The binder covers a patch of a Rho-binding antiterminator from Christiangramia that is made largely of loops. Acidic side chains are plentiful there, interspersed with leucines and a few basic residues. The binder is an antibody Fv, with residues numbered sequentially along each chain rather than by an antibody scheme.

Target sequence: MNVQQLFDTLFSLFRNGKKIHIFYVEKRLRFGKYHVLHLDDCELLPDESGRVEIGRGNDVDTILTQANQEYENVKLCQECCESDKPKLKA

Starting binder: VH: DVQLVESGGGLVQPGGSRKLSCAASGFTSNRGSTHWVRQAPEMGLEWVAYITLRNGKIYYGDTVKGRFTISRDNPKNTLFLQMTSLRSEDTAMYYCARTEYPEDDPDILWAYWGQGTSVTVSS VL: NIMLTQSPSSLAVSAGERVTMSCKSTQSLSSPYFPNIKLAWYQQKPGQSPKLLIYWVSNRASGVPDRFTGSGSGTDFTLTINSVQPEDLAVYYCHQSNYGHTFGGGTKLEIK

Predicted complex (target, then binder):
């Protein structure tokens, strides 16, 4: 792949202001109260055995809704979503 | 025994450059972040930059963005701060700090600080 | 940008007294998406590096005496020392990392 092809590929991933994220839910129940939702590049992402892919998309509210259908109480990870909360929807 | 040791400070002229180092030893967790935080003489603390331990994500404070570069050498357990276009207001004690999440309780936060290295920007 | 305003800027008390100091943010640090507010308190004794006392509003860091308590929500946060000891002479800084990273200006505590 030449440099122009690489640039075109990367540009198309962000062309419409949409970035597709892979979302995982942490299997463990923290404090007996909630599960944590992570982005795929999260510093605190559990090993494969400790997590479940819940969905892919660019809308965190949609993904949270999907996660809460399978898990009773889901919160966002404060490391991957905190100060740079994904702007998945305008 | 965990330890963070900063080095590389000193006197530098305005417009000059300086590279700071922070050697880490004794740490076993790879989850968290390592930071540069500075304190001007008789002033409060200012966060400068950090890089996450596992995934290497980088963040800068607004006052240094574009002039400073944080990086690391994972085999040597060393954090760097490359400073360029230095100004008198960059004169400070520069601290290396590290935050970790121990595996036994992901809601426990540990934080460690080095002793600092002093940078003086003066003509 | 979030600013943290600490008050008072300094105070002096006798050993054994209760001390309360304030940290106020320019916007709420609360969120329906996150379980915790990343508001911390650091202690810096003369000639020393900062030391973490309290993280996420109210959790004491390892080795921190229980006379130190943190509380608050929204924009208003408090550090309380229930019975001040001579070794508590320090400047106390609040720090938030919900939206970027910001330190307060500090509160200097002196012991009479």
């Amino acid at each position: 792949m030449n440099v122009q092809q690489l640039f075109d590929t990367l540009f198309s991933l962000f062309r419409n202001g949409k970035k597709i994220h892979i979302f995982y839910v942490e299997k463990r129940l923290r404090f007996g109260k909630y599960h944590v939702l992570h982005l795929d590049d999260c510093e605190l992402l559990p090993d494969e055995s400790g997590r479940v892919e819940i969905g892919r998309g660019n809308d965190v509210d949609t993904i949270l809704t999907q996660a809460n259908q399978e898990y009773e109480n889901v919160k966002l990870c404060q490391e991957c979503c905190e100060s740079d909360k994904p702007k998945l929807k305008a | 025994d965990v330890q963070l040791v900063e080095s590389g400070g000193g006197l530098v002229q305005p417009g000059g450059s300086r590279k700071l180092s922070c050697a880490a030893s004794g740490f076993t967790s790879n989850r968290g972040s390592t930071h540069w935080v500075r304190q001007a003489p008789e002033m409060g603390l200012e966060w400068v930059a950090y890089i996450t331990l596992r995934n290497g994500k980088i963040y800068y404070g607004d006052t240094v963005k574009g002039r400073f570069t944080i990086s690391r050498d994972n085999p040597k357990n060393t954090l760097f701060l490359q400073m360029t276009s230095l100004r008198s207001e960059d004169t400070a004690m520069y601290y290396c700090a590290r935050t970790e999440y121990p595996e036994d309780d992901p809601d426990i936060l540990w934080a460690y600080w080095g002793q600092g290295t002093s940078v003086t920007v003066s003509s | 940008n979030i600013m943290l305003t600490q008050s008072p800027s300094s105070l002096a008390v006798s050993a054994g007294e209760r001390v309360t100091m304030s940290c106020k943010s320019t916007q709420s640090l609360s969120s329906p998406y996150f379980p915790n507010i990343k508001l911390a308190w650091y202690q810096q004794k003369p000639g020393q590096s900062p030391k973490l006392l309290i993280y996420w509003v109210s959790n004491r860091a390892s080795g921190v005496p229980d006379r130190f308590t943190g509380s608050g929500s929204g924009t208003d946060f408090t550090l309380t020392i229930n019975s001040v000891q001579p070794e508590d002479l320090a400047v106390y800084y609040c720090h938030q990392s919900n939206y970027g990273h910001t330190f307060g200006g500090g509160t200097k505590l002196e012991i009479k």

At the start, the heavy chain gathers around the target loop from D41 to L45, making hydrogen bonds to E43, while its CDR-H3 reaches target R28, R30 and F31. The light chain lays CDR-L1 across target D61, L64 and the stretch from K75 to E82. All structures and effects described here come from computation, not experiment.

## Variant 1: heavy 53

Checked in silico, L to Y at heavy position 53 looks like an upgrade. Both residues hydrogen-bond to target E43 through their backbone, and the tyrosine ring adds no contact. Elsewhere, heavy R31 loses its bond to the E43 backbone and light K38 its salt bridge with target E82, so the contacts do not explain the gain. This variant becomes the running best.

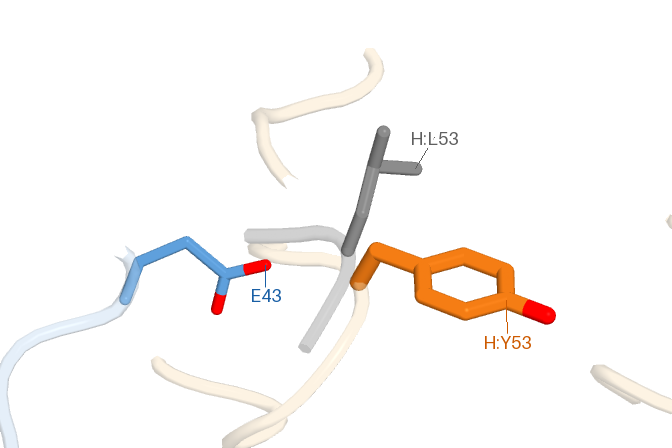
Heavy L to Y at position 53 beside target E43, with the old side chain gray, the new one orange and target residues blue. Each close-up shows one of several predicted models, with close polar atoms joined by dashes; the description keeps to bonds found in a majority of the models.

## Variant 2: light 33

The variant with Y to R at light position 33 is predicted to bind worse than the running best. The tyrosine, in CDR-L1, rests against target L64 and L76 and shares a backbone hydrogen bond with L76. Arginine might seem suited to nearby target D61, but the model finds no reliable placement for this complex. The substitution is set aside.

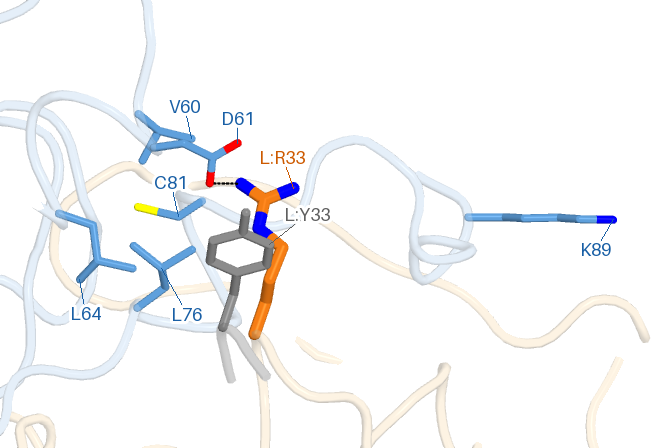
Light Y to R at position 33, with target D61, L64 and L76.

## Variant 3: heavy 31, 53 and 57

When heavy R to Y at position 31, Y to L at 53 and K to R at 57 are modeled together, the complex is destabilized. Heavy R31 bonds to the backbone of target L44 and L45 and pairs with D47, whereas heavy K57 has no lasting contact. Losing the arginine's charge and hydrogen bonds is a plausible cost, but the new pose is uncertain and the earlier gain at 53 is undone too. Nothing is kept.

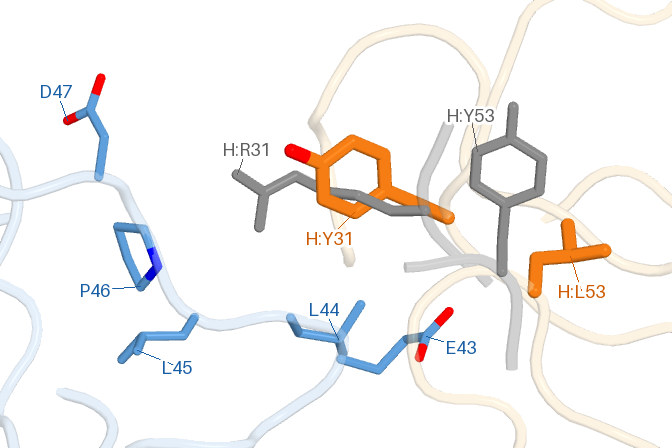
Heavy R to Y at position 31 and Y to L at 53, along target E43 to D47.

## Variant 4: heavy 31, 53 and 55

With heavy R to Y at position 31, Y to L at 53 and N to R at 55, the variant is predicted to lose much affinity. In the running best, heavy N55 hydrogen-bonds to the target's D41 backbone and to E43. A long arginine may fit that site poorly despite its attractive charge. With no dependable pose, this remains a guess, and all three are dropped.

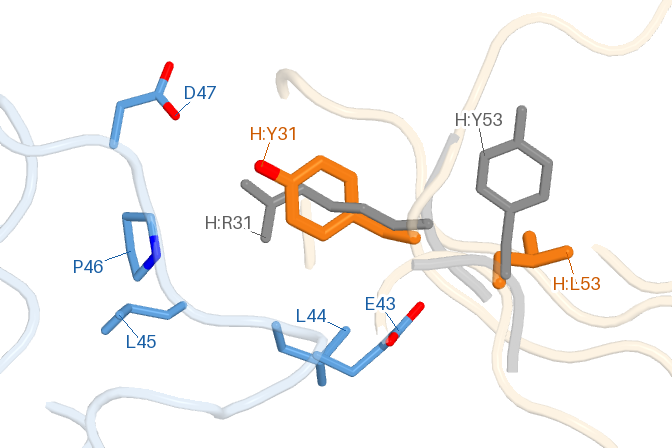
Heavy R to Y at position 31 and Y to L at 53, near target E43, L44, L45 and D47.

## Variant 5: heavy 52 and 59, light 38

With heavy T to N at position 52, heavy Y to H at 59 and light K to G at 38, the modeled association deteriorates sharply. Heavy T52 lies against target E43, and heavy Y59 has no consistent partner. Light K38 touches target Q78 and pairs with E79, which glycine cannot do. The variant cannot be placed with confidence, so the cause is unresolved and the running best stands.

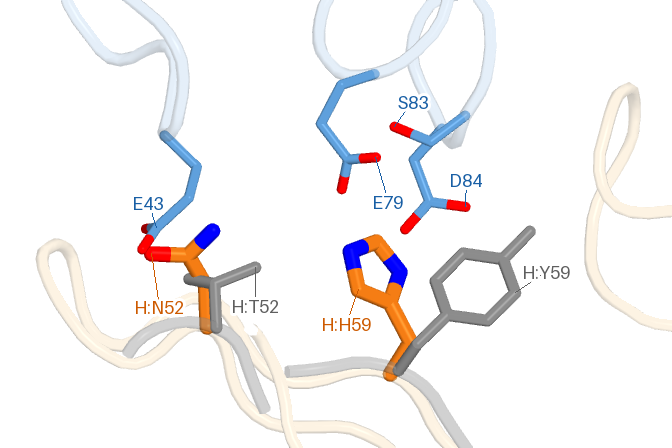
Heavy T to N at position 52 and Y to H at 59, overlaid on the earlier pose with target E43, E79, S83 and D84.

## Variant 6: heavy 103, light 33 and 38

Heavy E to R at position 103, light Y to R at 33 and light K to D at 38 together look like a major upgrade in silico. In CDR-H3, a glutamate that only grazes target R28 becomes an arginine paired with target D47. Light R33 keeps the tyrosine's contacts with target L64 and L76, and adds a salt bridge to D61 and a hydrogen bond to the D84 backbone. Light D38 gives up the salt bridge to target E79 and only brushes Q78.

The pose shifts, bringing light I2 and Q27 onto target L88 and breaking the salt bridge between heavy D107 and target R30. Both new arginines meet acidic partners, which probably helps. Since light R33 alone fares worse in variant 2, its value seems to depend on its companions. All three are carried forward.

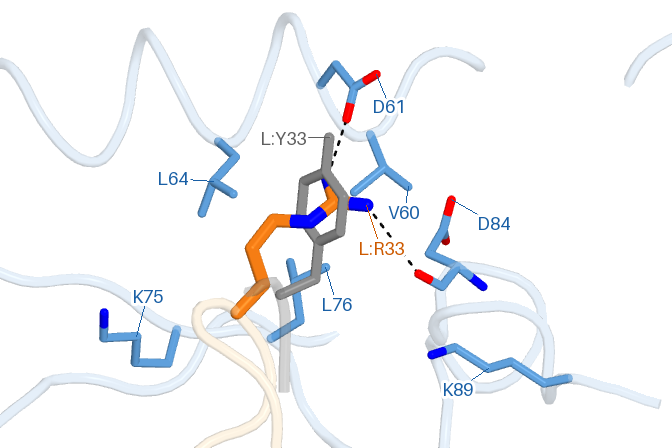
Light Y to R at position 33, among target D61, L64, L76 and D84.

## Variant 7: heavy 53, light 56 and 99

The variant with heavy Y to N at position 53, light W to I at 56 and light Y to W at 99 is a far worse predicted binder than the running best. Heavy N53 loses the backbone bond to target E43. Light I56 still meets target F31, and light W99 adds target P86 to its contacts with K85 and L88. Meanwhile, light Q27 releases target K89 and light R33 leaves L64. These losses may outweigh the larger ring's reach, and the set is rejected.

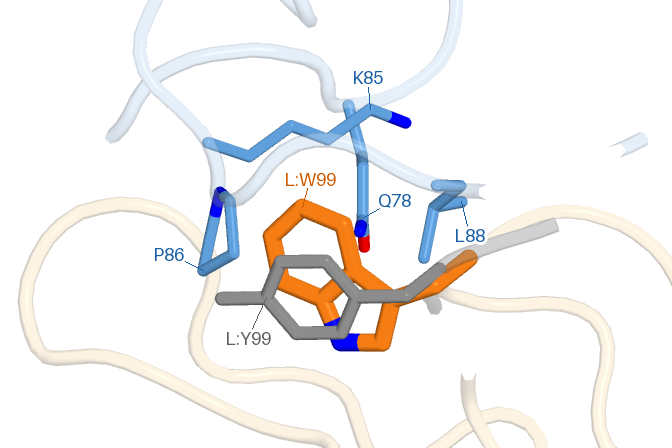
Light Y to W at position 99, with target Q78, K85, P86 and L88.

## Variant 8: heavy 33 and 57

When heavy S to T at position 33 and K to R at 57 are modeled, the complex is strongly destabilized. In the current pose, heavy K57 forms salt bridges with target E79 and E82 and bonds to the E79 backbone. The arginine here merely skims target E79 and C80. Heavy T33 barely reaches E79, where serine has no regular contact. The lost charge pairs may account for the drop, and the pair is discarded.

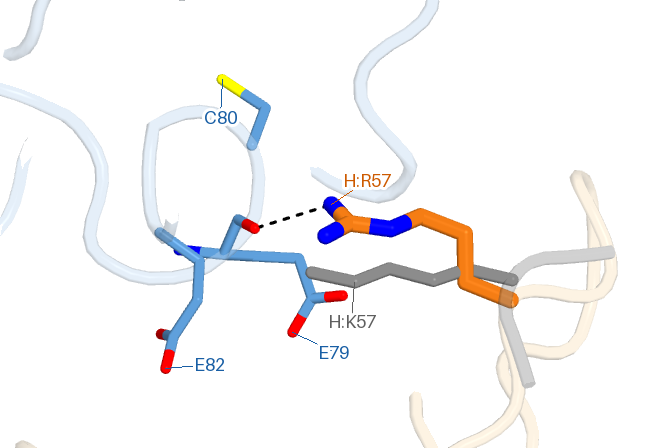
Heavy K to R at position 57, with target E79, C80 and E82.

## Variant 9: heavy 111, light 32

The variant with heavy A to D at position 111 and light P to Y at 32 suffers a large loss of predicted affinity. Light P32 bonds to target K75 through its backbone, while heavy A111 has no steady hold on the target. An aspartate there might disturb the base of CDR-H3, but no trustworthy pose emerges to show it. Neither substitution is kept.

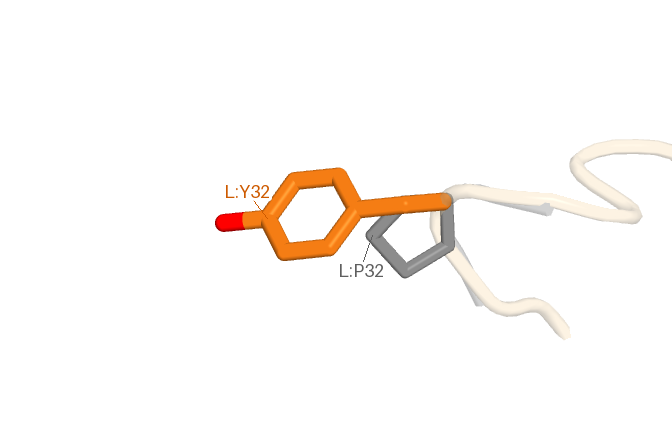
Light P to Y at position 32, overlaid on the earlier pose, with no target residue close enough to draw.

## Variant 10: heavy 52, light 38

With heavy T to D at position 52 and light D to H at 38, the computed association becomes much poorer. Heavy T52 sits against target E43, so an aspartate could bring two negative charges together. Light D38 has only a glancing contact with target Q78 to lose. Repulsion is a reasonable inference, though the pose is too uncertain to confirm it. The running best is unchanged.

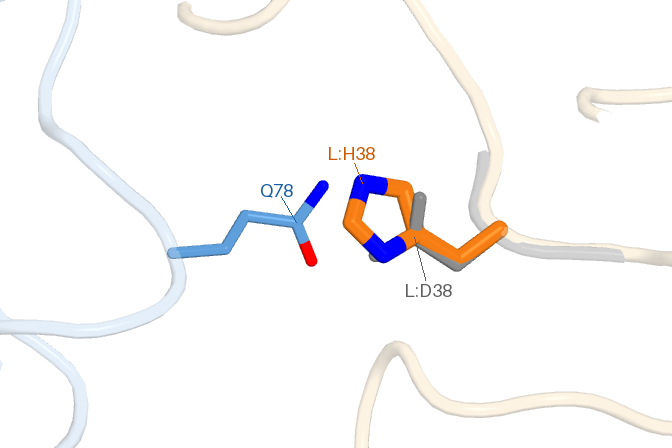
Light D to H at position 38, overlaid on the earlier pose beside target Q78.

## Variant 11: heavy 57

Checked alone in silico, K to R at heavy position 57 looks like a wash. Arginine reproduces the lysine's salt bridges with target E79 and E82 and its bond to the E79 backbone. Either positive side chain seems to serve, so the loss in variant 8 points to heavy T33 or to that particular pairing. Lysine stays.

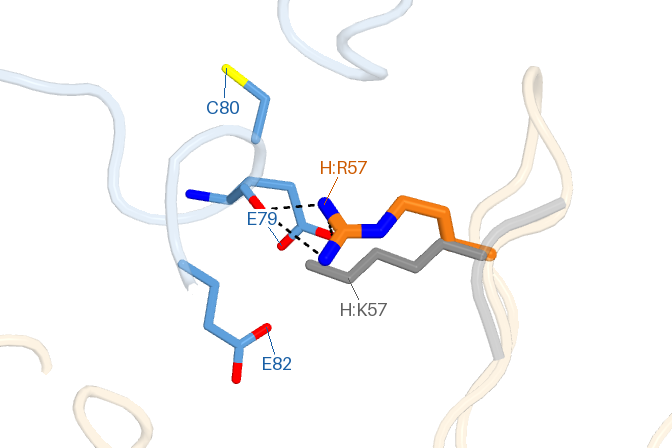
Heavy K to R at position 57, near target E79, C80 and E82.

## Variant 12: heavy 53 and 55

The variant with heavy Y to P at position 53 and N to S at 55 is predicted to bind far worse than the running best. Proline touches target E43 but has no backbone NH to donate, and the hydrogen bond disappears. Heavy S55 bonds to E43 but loses the asparagine's link to the target D41 backbone. Heavy G32 also lets go of E43. This thinner network may explain the result, and both are dropped.

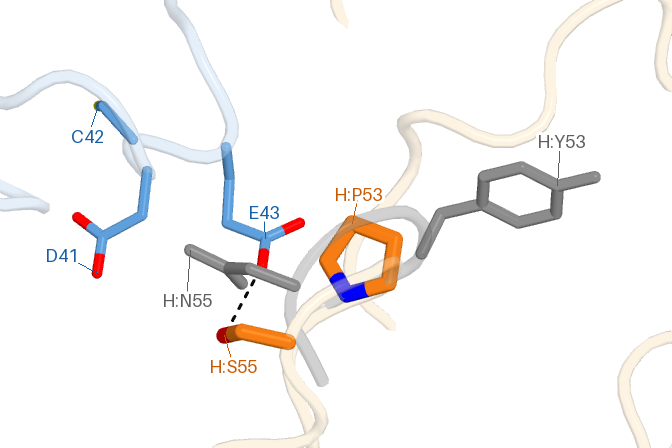
Heavy Y to P at position 53 and N to S at 55, with target D41, C42 and E43.

## Variant 13: heavy 33, light 32

When heavy S to T at position 33 and light P to Y at 32 are modeled together, the complex is stabilized. Threonine, with its extra methyl group, now rests on target E43. Light Y32 simply preserves the backbone bond to target K75. Heavy R31 gains a salt bridge with target E26 and a bond to the L44 backbone, though it nears the like-charged R30, and some heavy-chain contacts with D41 and E43 lapse.

Each substitution has already appeared in a much poorer variant, so neither can be credited alone. The pair joins the running best.

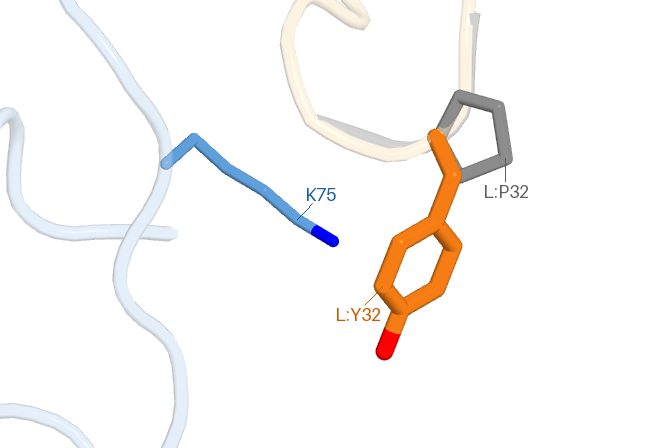
Light P to Y at position 32, beside target K75.

## Variant 14: heavy 55, light 32 and 33

With heavy N to Q at position 55, light Y to P at 32 and light R to Y at 33, the variant loses a great deal of predicted affinity. Heavy Q55 still touches target D41 but trades its hydrogen bond there for a backbone bond to E43. Light P32 keeps the bond to target K75. Light Y33 holds target L64 and L76 but cannot form the salt bridge with D61. The pose shifts and heavy R31 loses target E26. The lost charge pairs are likely contributors, and nothing is kept.

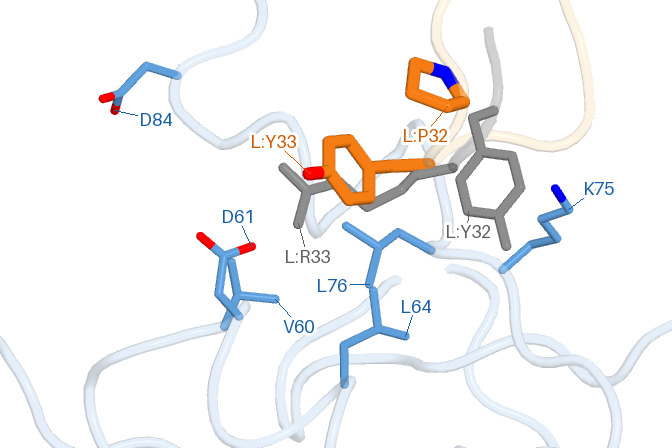
Light R to Y at position 33 and Y to P at 32, with target D61, L64, K75 and L76.

## Variant 15: heavy 101, light 27 and 38

With heavy Y to I at position 101, light Q to W at 27 and light D to H at 38, the modeled association weakens greatly. Heavy I101 only grazes target L44, which the tyrosine leans on. Light W27 abandons the glutamine's contacts with target L88 and K89. Light H38 loses the hydrogen bond that aspartate now makes to target Q78. All three sites loosen, so the blame cannot be divided. The set is discarded.

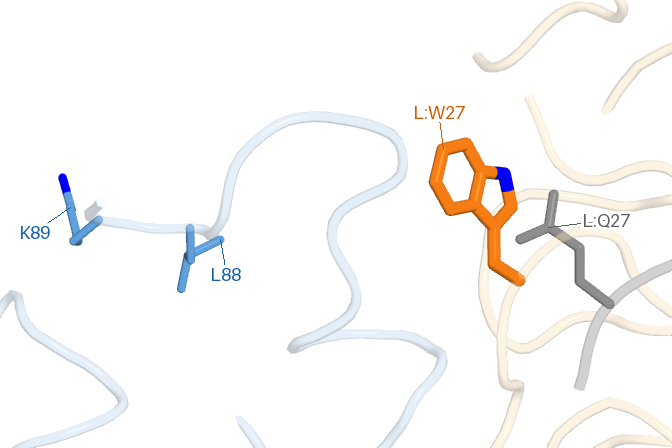
Light Q to W at position 27, near target L88 and K89.

## Variant 16: light 33

R to Y at light position 33, checked on its own, looks like a severe downgrade in silico. Tyrosine retains the contacts with target L64 and L76 but offers D61 a hydrogen bond in place of a salt bridge. The pose shifts, and heavy R31 loses target E26, L45 and P46. In this background the arginine seems to support the placement of both chains, and it stays.

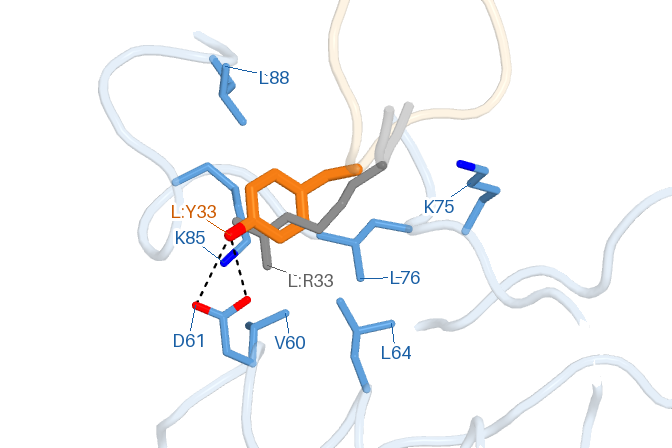
Light R to Y at position 33, with target D61, L64 and L76.

## What the target favors

The best design overall is variant 13, predicted to bind far better than the start and with a confidently modeled interface. It carries heavy T33, Y53 and R103 and light Y32, R33 and D38.

Final binder: VH: DVQLVESGGGLVQPGGSRKLSCAASGFTSNRGTTHWVRQAPEMGLEWVAYITYRNGKIYYGDTVKGRFTISRDNPKNTLFLQMTSLRSEDTAMYYCARTEYPRDDPDILWAYWGQGTSVTVSS VL: NIMLTQSPSSLAVSAGERVTMSCKSTQSLSSYRFPNIDLAWYQQKPGQSPKLLIYWVSNRASGVPDRFTGSGSGTDFTLTINSVQPEDLAVYYCHQSNYGHTFGGGTKLEIK

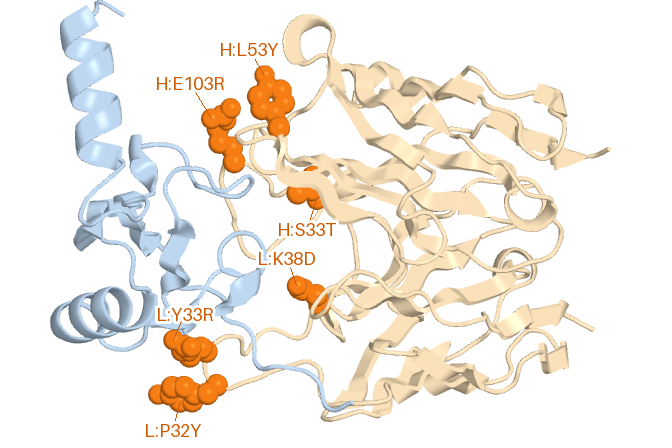
The whole final complex, with the target pale blue, the binder pale orange and the side chains that differ from the start as orange spheres.

The predictions favor arginines that reach the target's acids: light R33 at D61, heavy R103 at D47 and heavy R31 at E26. Light R33 has the most direct support, but only once other substitutions accompany it. Around target D41 and E43, the preferred heavy chain has threonine at 52, asparagine at 55 and tyrosine at 53, where the backbone supplies the hydrogen bond.

Aromatic rings cover much of the remaining surface: heavy Y101 on target L44, light F34 on L76 to C81, light W56 on F31 and light Y99 on K85 and L88. Polar side chains suit light 27 and 38, with glutamine at target K89 and aspartate at Q78.

The predictions discourage an acid at heavy 52, proline at heavy 53, tyrosine at heavy 31, tryptophan at light 27 and histidine at light 38, although each is seen only alongside other changes. Above all, they favor judging substitutions in combination, because the same side chain can help in one background and hurt in another.